# Editing an antibody against mouse RNA-binding protein 12B-A

The target is a segment of mouse RNA-binding protein 12B-A (Rbm12b1): FYVHLKNLSLNTNKRDLRNLFRDTDLTNDQIKFVYKDERRTRYAFVMFKNQKDYNTALGLHKTVLQYRPVLIDPVSR

The binder is an antibody Fv, starting from these heavy-chain (HC) and light-chain (LC) variable domains: VH: QVQLVQSGAEVKKPGASVKVSCKGSGYTFTDYYMHWVRQAPGQRLEWIGEINPYSGDTKYNQKFKGRVTLTVDISASTAYMELSSLRSEDTAVYYCARDYGYYDAFDIWGQGTLVTVSS VL: DVVMTQSPLSLPVTPGEPASISCRSSQSLVYSEGYTYLSWYLQKPGQSPQLLIYKVSNRDSGVPDRFSGSGSGTDFTLKISRVEAEDVGVYYCMQGTHWPYTFGQGTKVEIK

Co-folded model of the target and the binder:
Amino acid sequence: FYVHLKNLSLNTNKRDLRNLFRDTDLTNDQIKFVYKDERRTRYAFVMFKNQKDYNTALGLHKTVLQYRPVLIDPVSR
Amino acid sequence: QVQLVQSGAEVKKPGASVKVSCKGSGYTFTDYYMHWVRQAPGQRLEWIGEINPYSGDTKYNQKFKGRVTLTVDISASTAYMELSSLRSEDTAVYYCARDYGYYDAFDIWGQGTLVTVSS
Amino acid sequence: DVVMTQSPLSLPVTPGEPASISCRSSQSLVYSEGYTYLSWYLQKPGQSPQLLIYKVSNRDSGVPDRFSGSGSGTDFTLKISRVEAEDVGVYYCMQGTHWPYTFGQGTKVEIK
């Protein structure tokens, strides 16, 4: 179960994302920031181990993190 | 109000260096890449490089590598471009530009700084 | 470096009529995650460039809806549905997919 995070602050780290998804069982190895030619982007992928956590994460779409609304979209992979 | 304000015009001799400043205001300075772009008279825009103000990481157009240095002063919300070993073909208007990052486009530009290199 | 080629380089227009500017890249601008980093800028006389369109077809905030972008791969178009006097200046495409970022030559739009 993957979600695509968009519009992240360039300063967002894995601890920030664990706090955003604190109602889920999320660890650092489930979080992958996206880079473009070794340049940090505003995208990440997060894998959830079960449907409950995945649905919880999708429900946080547009939650403000570091002054930016985080876009959270499902991924079919 | 988001703004980038650059330092004033400069006249330099060949072989000298120039350091152009770009002060950002109205936004979180460290959350956006800063780019530098120049425009010589009658020429297209030319990308010089970028800096991540949070980490200090830089990336340069290879055309300028070895002659250009990008730095920031986070406490002053100011980016700097230093170009060394100036030549007459370096005469141009130099712009700083903010990269929104999500769009990978330059959404805010400084007013430009004319650098003239003449003997 | 990716070469960006604009056509036409000079575009005299009558106010109220449409205008169309072509931009071609020497390589595909689709990045590995599927996004295409092609943007359009207007440089009005005596001013800095200003962003019009990002990621091919998305208007920047405050850009009138008479501006639209389209295209894919290596071929891109900026259209102005009804040109106004304030639209004069030089239009540039830029690619941000490949290092270094590169610009087209510019298209000068002027009232005839």

The site is mostly loops and is rich in positive charge. It includes target Asn7, Ser9 to Asn11, Lys36 to Arg40, Arg42 and Tyr67, with Tyr43 and Arg68 on strands. Binder residues are marked HC or LC throughout, and unmarked residues belong to the target. Numbering is sequential along each chain.

All structures and binding outcomes here are computed predictions, unconfirmed by measurement. Each trial edits the template, meaning the best design so far.

## Trial 1: HC Tyr100Glu, HC Tyr103Ser

Looking at these CDR-H3 edits, the predicted binding verdict is neutral. HC Glu100 keeps the backbone hydrogen bond to Arg42 and replaces the tyrosine's hydrogen bond to Arg68 with a salt bridge. Pairing charges means stripping water from them, which may cancel the benefit. HC position 103 makes no lasting contact either way. The template is unchanged.

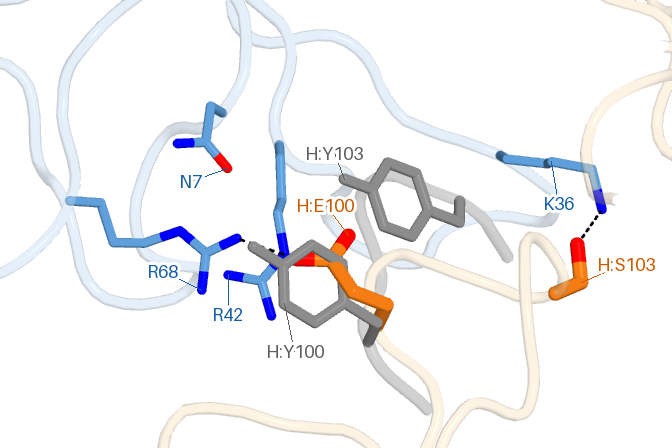
HC Tyr100Glu and HC Tyr103Ser, with old side chains gray, new ones orange, and target Asn7, Lys36, Arg42 and Arg68 blue. Only one of the repeated predictions is pictured each time, with dashes for its possible hydrogen bonds; the text counts only contacts that most of the models share.

## Trial 2: HC Tyr100Glu, HC Asp104Glu

For binding to the target, this pair is predicted to be detrimental, and it is dropped. In the template, HC Asp104 in CDR-H3 forms a salt bridge with Arg39. Glutamate keeps the charge but adds a methylene, which could misalign that pairing. The edited antibody cannot be placed reliably on the target, so this remains a guess.

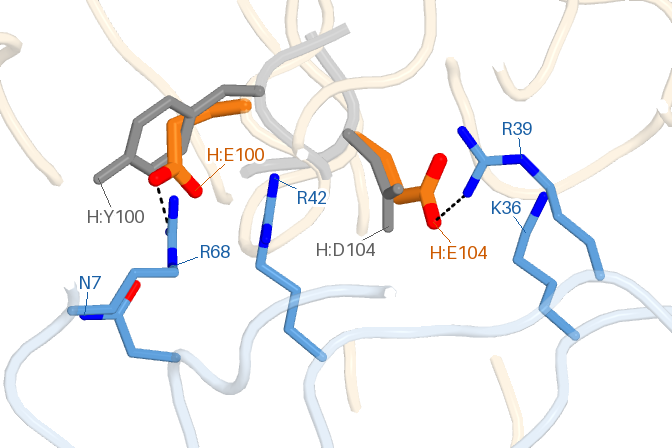
HC Tyr100Glu and HC Asp104Glu with target Lys36, Arg39, Arg42 and Arg68.

## Trial 3: HC Tyr100Glu, HC Tyr103Asp

Think of these edits as neutral for predicted binding. HC Glu100 again pairs with Arg68, while HC Asp103, like the tyrosine before it, finds no steady partner. Nearby, HC Tyr102 gains packing against Arg42 and HC Asp104 against Lys36. Extra negative charge does not appear sufficient, even at a basic site, and the template stays.

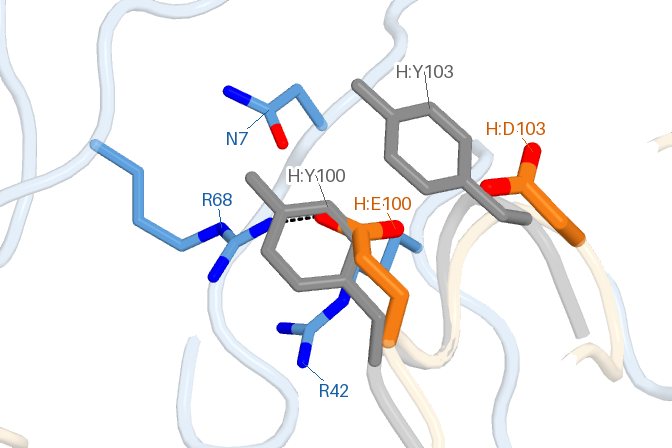
HC Tyr100Glu and HC Tyr103Asp with target Asn7, Arg42 and Arg68.

## Trial 4: HC Thr28Glu, HC Asp57Trp, LC Glu33Asp, LC Trp99Tyr

If the binder is given these edits, it is predicted to bind better, and all four enter the template. In CDR-H2, HC Asp57 has no stable contact, whereas HC Trp57 lies against Glu38 and Arg39. A broad indole ring suits the carbon-rich stems of such charged residues.

In CDR-L3, LC Tyr99 gives up the tryptophan's hydrogen bond and packing with Asp37, only grazing Asp37 and Arg39. The other edited positions make no steady contact, and the hydrogen bonds from HC Lys59 to Asp37 and HC Tyr100 to Arg68 disappear. HC Trp57 plausibly offsets these losses, but this trial does not isolate it.

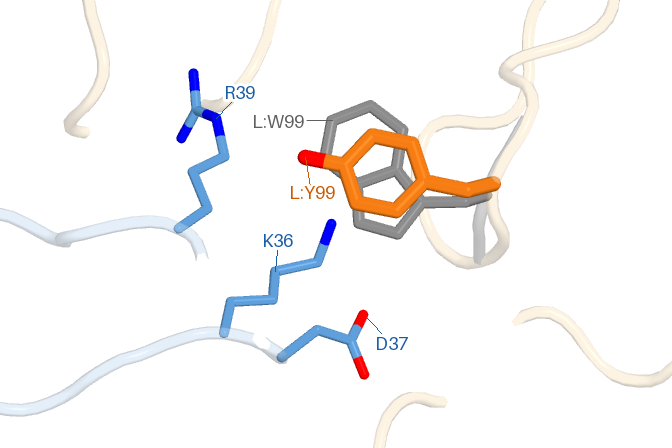
LC Trp99Tyr with target Lys36, Asp37 and Arg39.

## Trial 5: HC Trp57Tyr

Looking at HC Trp57Tyr, the computed binding verdict is strongly unfavorable, so the template keeps tryptophan. Tyrosine still rests against Glu38 and Arg39, but other contacts shift. LC Tyr31 loses packing with Asp37 and LC Tyr37 with Lys36, while HC Tyr33, HC Glu50 and LC Tyr35 gain some. In this template, the smaller ring may seat the target loop less favorably.

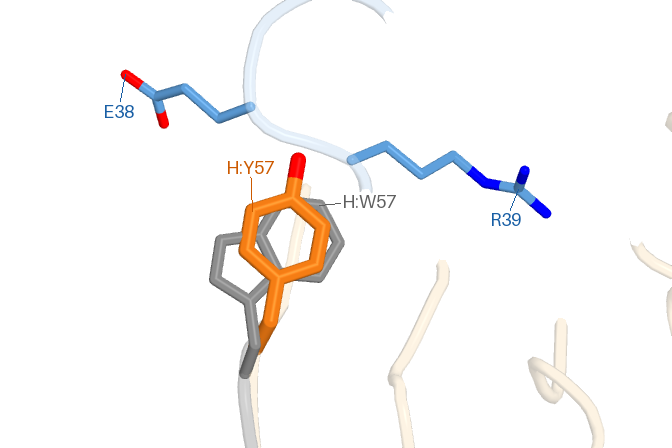
HC Trp57Tyr with target Glu38 and Arg39.

## Trial 6: HC Tyr54Ser, HC Tyr100Glu

For modelled binding, this pair is beneficial, and both edits are carried forward. In CDR-H2, HC Tyr54 leans on Asn11, while the small serine only brushes Leu10 and Asn11. HC position 100 goes from a backbone hydrogen bond with Arg42 to a faint touch. These thinner contacts do not explain the gain, and neither edit can take sole credit.

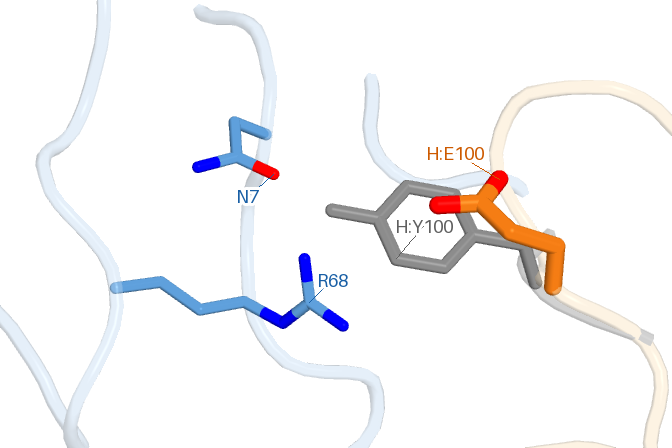
HC Tyr100Glu with target Asn7 and Arg68.

## Trial 7: HC Glu28Thr, HC Trp57Tyr, LC Lys55Gly

Think of this set as neutral for predicted binding, leaving the template as it is. HC position 28 stays marginally in touch with Tyr67, HC Tyr57 retains packing with Glu38 and Arg39, and LC Gly55 loses the lysine's glancing contact with Tyr43. Hydrogen bonds appear from LC Tyr31 to Asp37 and from LC Tyr101 to Lys36.

Notice that HC Trp57Tyr is very costly alone in trial 5. Either its companions compensate here, or the newer template tolerates it better.

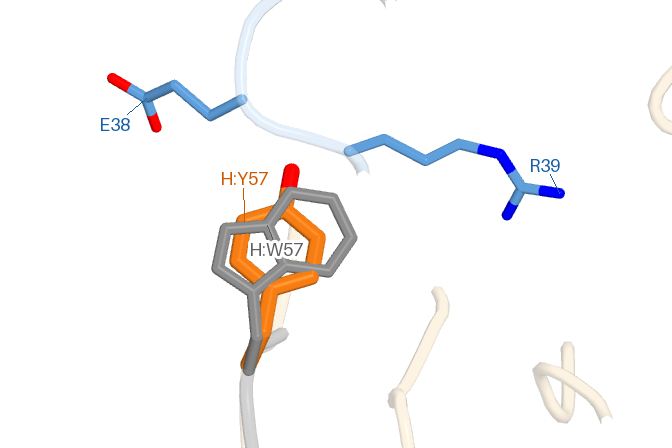
HC Trp57Tyr beside target Glu38 and Arg39.

## Trial 8: LC Gly34Asp, LC Ser39Asn, LC His98Arg

Given these edits, the binder is expected to bind slightly better, and it becomes the template. None of these CDR-L1 and CDR-L3 positions holds a target contact before or after. An effect on loop shape is possible, but the contacts offer no explanation.

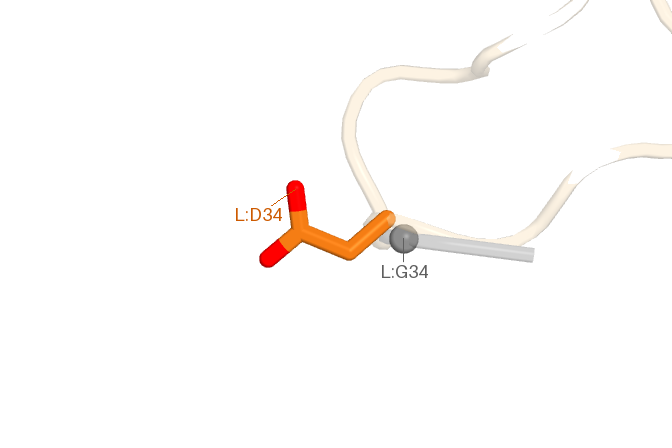
LC Gly34Asp, with no target residue near enough to show.

## Trial 9: HC Asp31Met, HC Ser54Gln

Looking at this pair, the predicted verdict is strongly unfavorable, and neither edit is kept. HC Asp31 in CDR-H1 forms salt bridges with Arg42 and Arg68 and hydrogen bonds with Ser9 and the Leu10 backbone. Methionine loses these, keeping the backbone bond to Arg42 and settling against Ser9, Gln66 and Tyr67. HC Gln54 makes fuller contact with Asn11 than serine does, but HC Thr30 loses its hydrogen bond there. Losing the aspartate's polar network is the likeliest cause, though the edits are not separated.

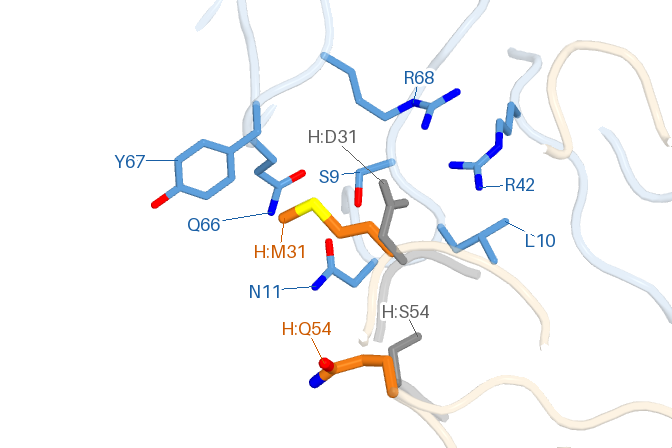
HC Asp31Met and HC Ser54Gln with target Ser9, Leu10, Asn11, Arg42, Tyr67 and Arg68.

## Trial 10: HC Glu28Trp, HC Tyr32Glu, HC Asp99Tyr

For binding to the target, this combination is computed to be detrimental, so the template stands. HC Trp28 extends the glutamate's Tyr67 contact to Asn11 and Gln66. HC Glu32 trades a hydrogen bond to Arg68 for salt bridges with Arg42 and Arg68. However, HC Tyr99 in CDR-H3 replaces a salt bridge to Arg39 with packing alone, and HC Tyr102 loses packing with Asn7 and Arg42. Charge pairing at Arg39 may matter more than the added contacts.

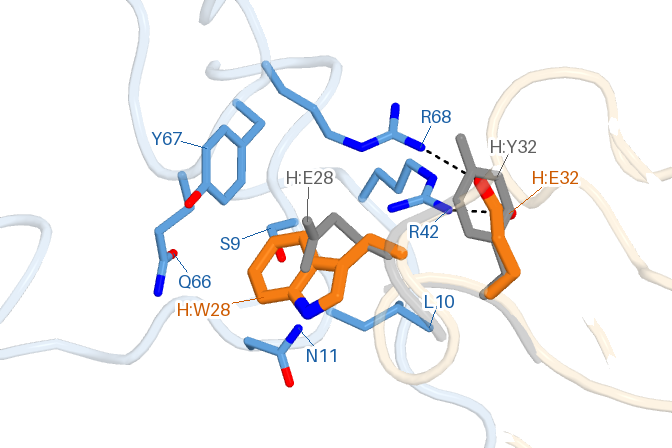
HC Glu28Trp and HC Tyr32Glu with target Asn11, Arg42, Gln66, Tyr67 and Arg68.

## Trial 11: LC Tyr35Asn, LC Lys55Gly, LC Asp60Phe

Think of these edits as a slight upgrade to predicted binding, and all three join the template. LC Asn35 drops the tyrosine's marginal contact with Tyr43, while the two CDR-L2 positions have no stable partner before or after. LC Tyr31 gains a hydrogen bond to Asp37, so the benefit may be indirect.

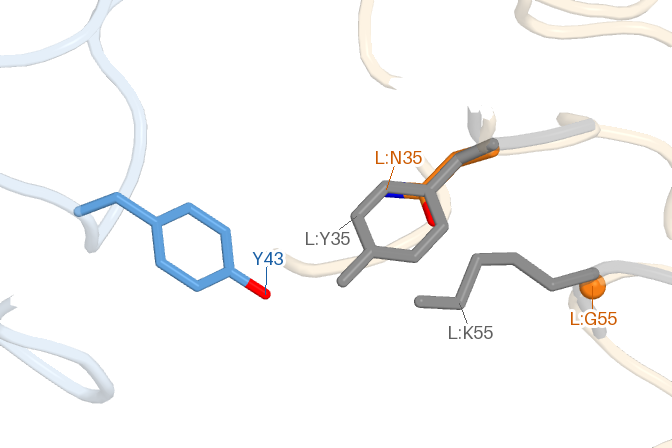
LC Tyr35Asn and LC Lys55Gly with target Tyr43.

## Trial 12: HC Glu28Thr, LC Tyr37Trp

With this pair, the binder is predicted to bind far worse, and both edits are discarded. HC Thr28 loses the packing that glutamate now makes with Tyr67. In CDR-L1, LC Trp37 meets Lys36 as the tyrosine does, but HC Tyr102 loses its hydrogen bond to Asn7 and its packing with Arg42. Since HC Glu28Thr also appears in the neutral trial 7, suspicion falls on the bulkier LC ring, although the templates differ.

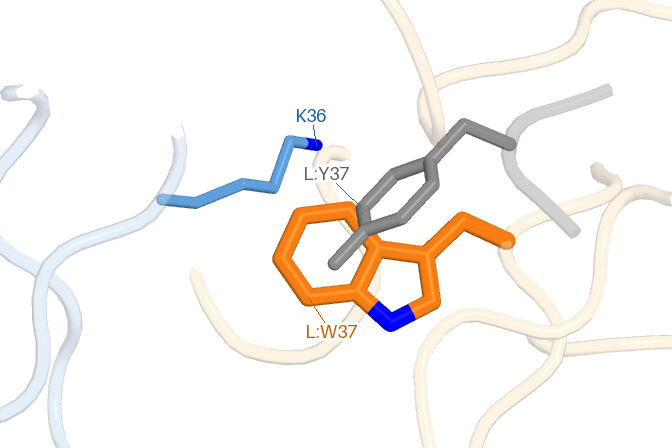
LC Tyr37Trp with target Lys36.

## Trial 13: HC Glu28Tyr

Looking at HC Glu28Tyr, the modelled binding verdict is neutral, and glutamate stays. Both side chains lie against Tyr67, and HC Lys59 gains a salt bridge with Glu38. This CDR-H1 position does not seem to require a negative charge.

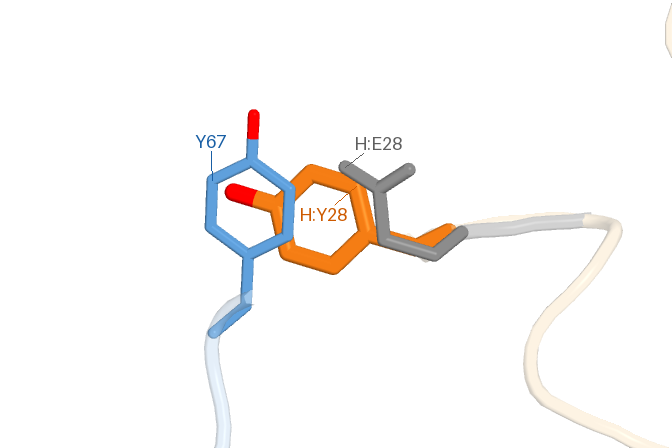
HC Glu28Tyr with target Tyr67.

## Trial 14: HC Tyr33Gln, HC Gly101Glu, LC Tyr31Trp

For predicted binding, this set is severely detrimental and is not kept. In the template, HC Tyr33 nestles against Leu10 and Arg39 and hydrogen-bonds to the Arg40 backbone. LC Tyr31 lies along Lys36 and Asp37, hydrogen-bonding to the latter, and HC Gly101 skims Arg42. Glutamine removes a ring, tryptophan removes a hydroxyl, and glutamate may crowd CDR-H3. No dependable complex emerges, so the cause is unresolved.

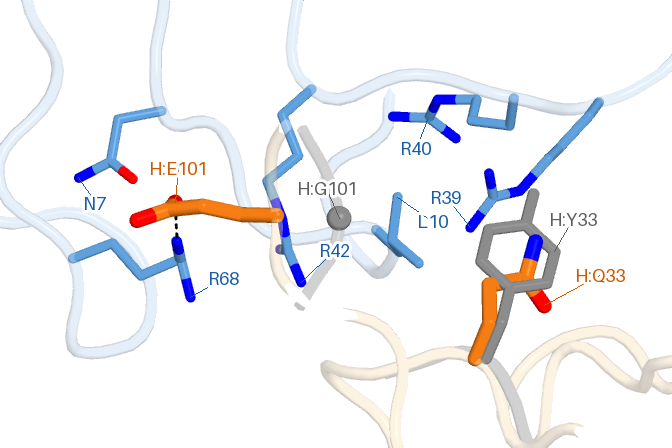
HC Tyr33Gln and HC Gly101Glu with target Leu10, Arg39, Arg40 and Arg42.

## The final design

The best design is the template from trial 11: VH: QVQLVQSGAEVKKPGASVKVSCKGSGYEFTDYYMHWVRQAPGQRLEWIGEINPSSGWTKYNQKFKGRVTLTVDISASTAYMELSSLRSEDTAVYYCARDEGYYDAFDIWGQGTLVTVSS VL: DVVMTQSPLSLPVTPGEPASISCRSSQSLVYSDDNTYLNWYLQKPGQSPQLLIYGVSNRFSGVPDRFSGSGSGTDFTLKISRVEAEDVGVYYCMQGTRYPYTFGQGTKVEIK

Its HC carries Thr28Glu, Tyr54Ser, Asp57Trp and Tyr100Glu. Its LC carries Glu33Asp, Gly34Asp, Tyr35Asn, Ser39Asn, Lys55Gly, Asp60Phe, His98Arg and Trp99Tyr. It is predicted to bind far better than the starting antibody, with moderate confidence in the modelled interface.

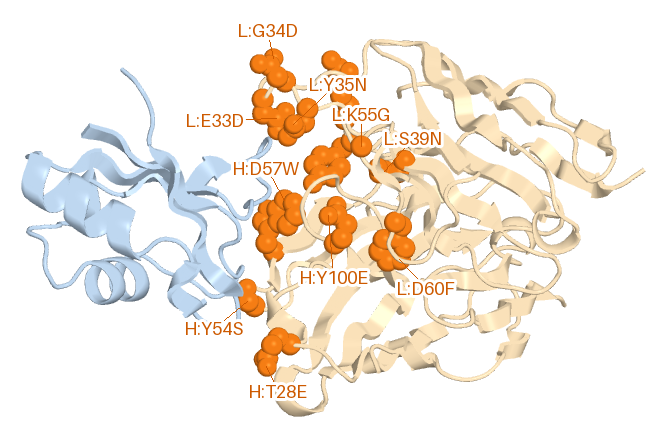
The final complex, with the target pale blue, the binder pale orange and side chains that differ from the start as orange spheres.

## What this target wants

The predictions favor precisely placed acids: HC Asp31 facing Arg42 and Arg68, and HC Glu50, HC Asp99 and HC Asp104 around Arg39, with the last also reaching Lys36.

They also favor aromatic rings around those charge pairs. HC Tyr33 and HC Trp57 meet Arg39, HC Tyr102 covers Asn7, Arg42 and Tyr43, and LC Tyr31 and LC Tyr37 lie against Lys36. HC position 28 accepts glutamate or tyrosine beside Tyr67.

The predictions argue against removing or lengthening the central aspartates, replacing HC Tyr33, or enlarging LC Tyr31 or LC Tyr37, although those warnings come from combined edits. Shrinking HC Trp57 is also risky, with a predicted cost that seems to depend on the surrounding sequence.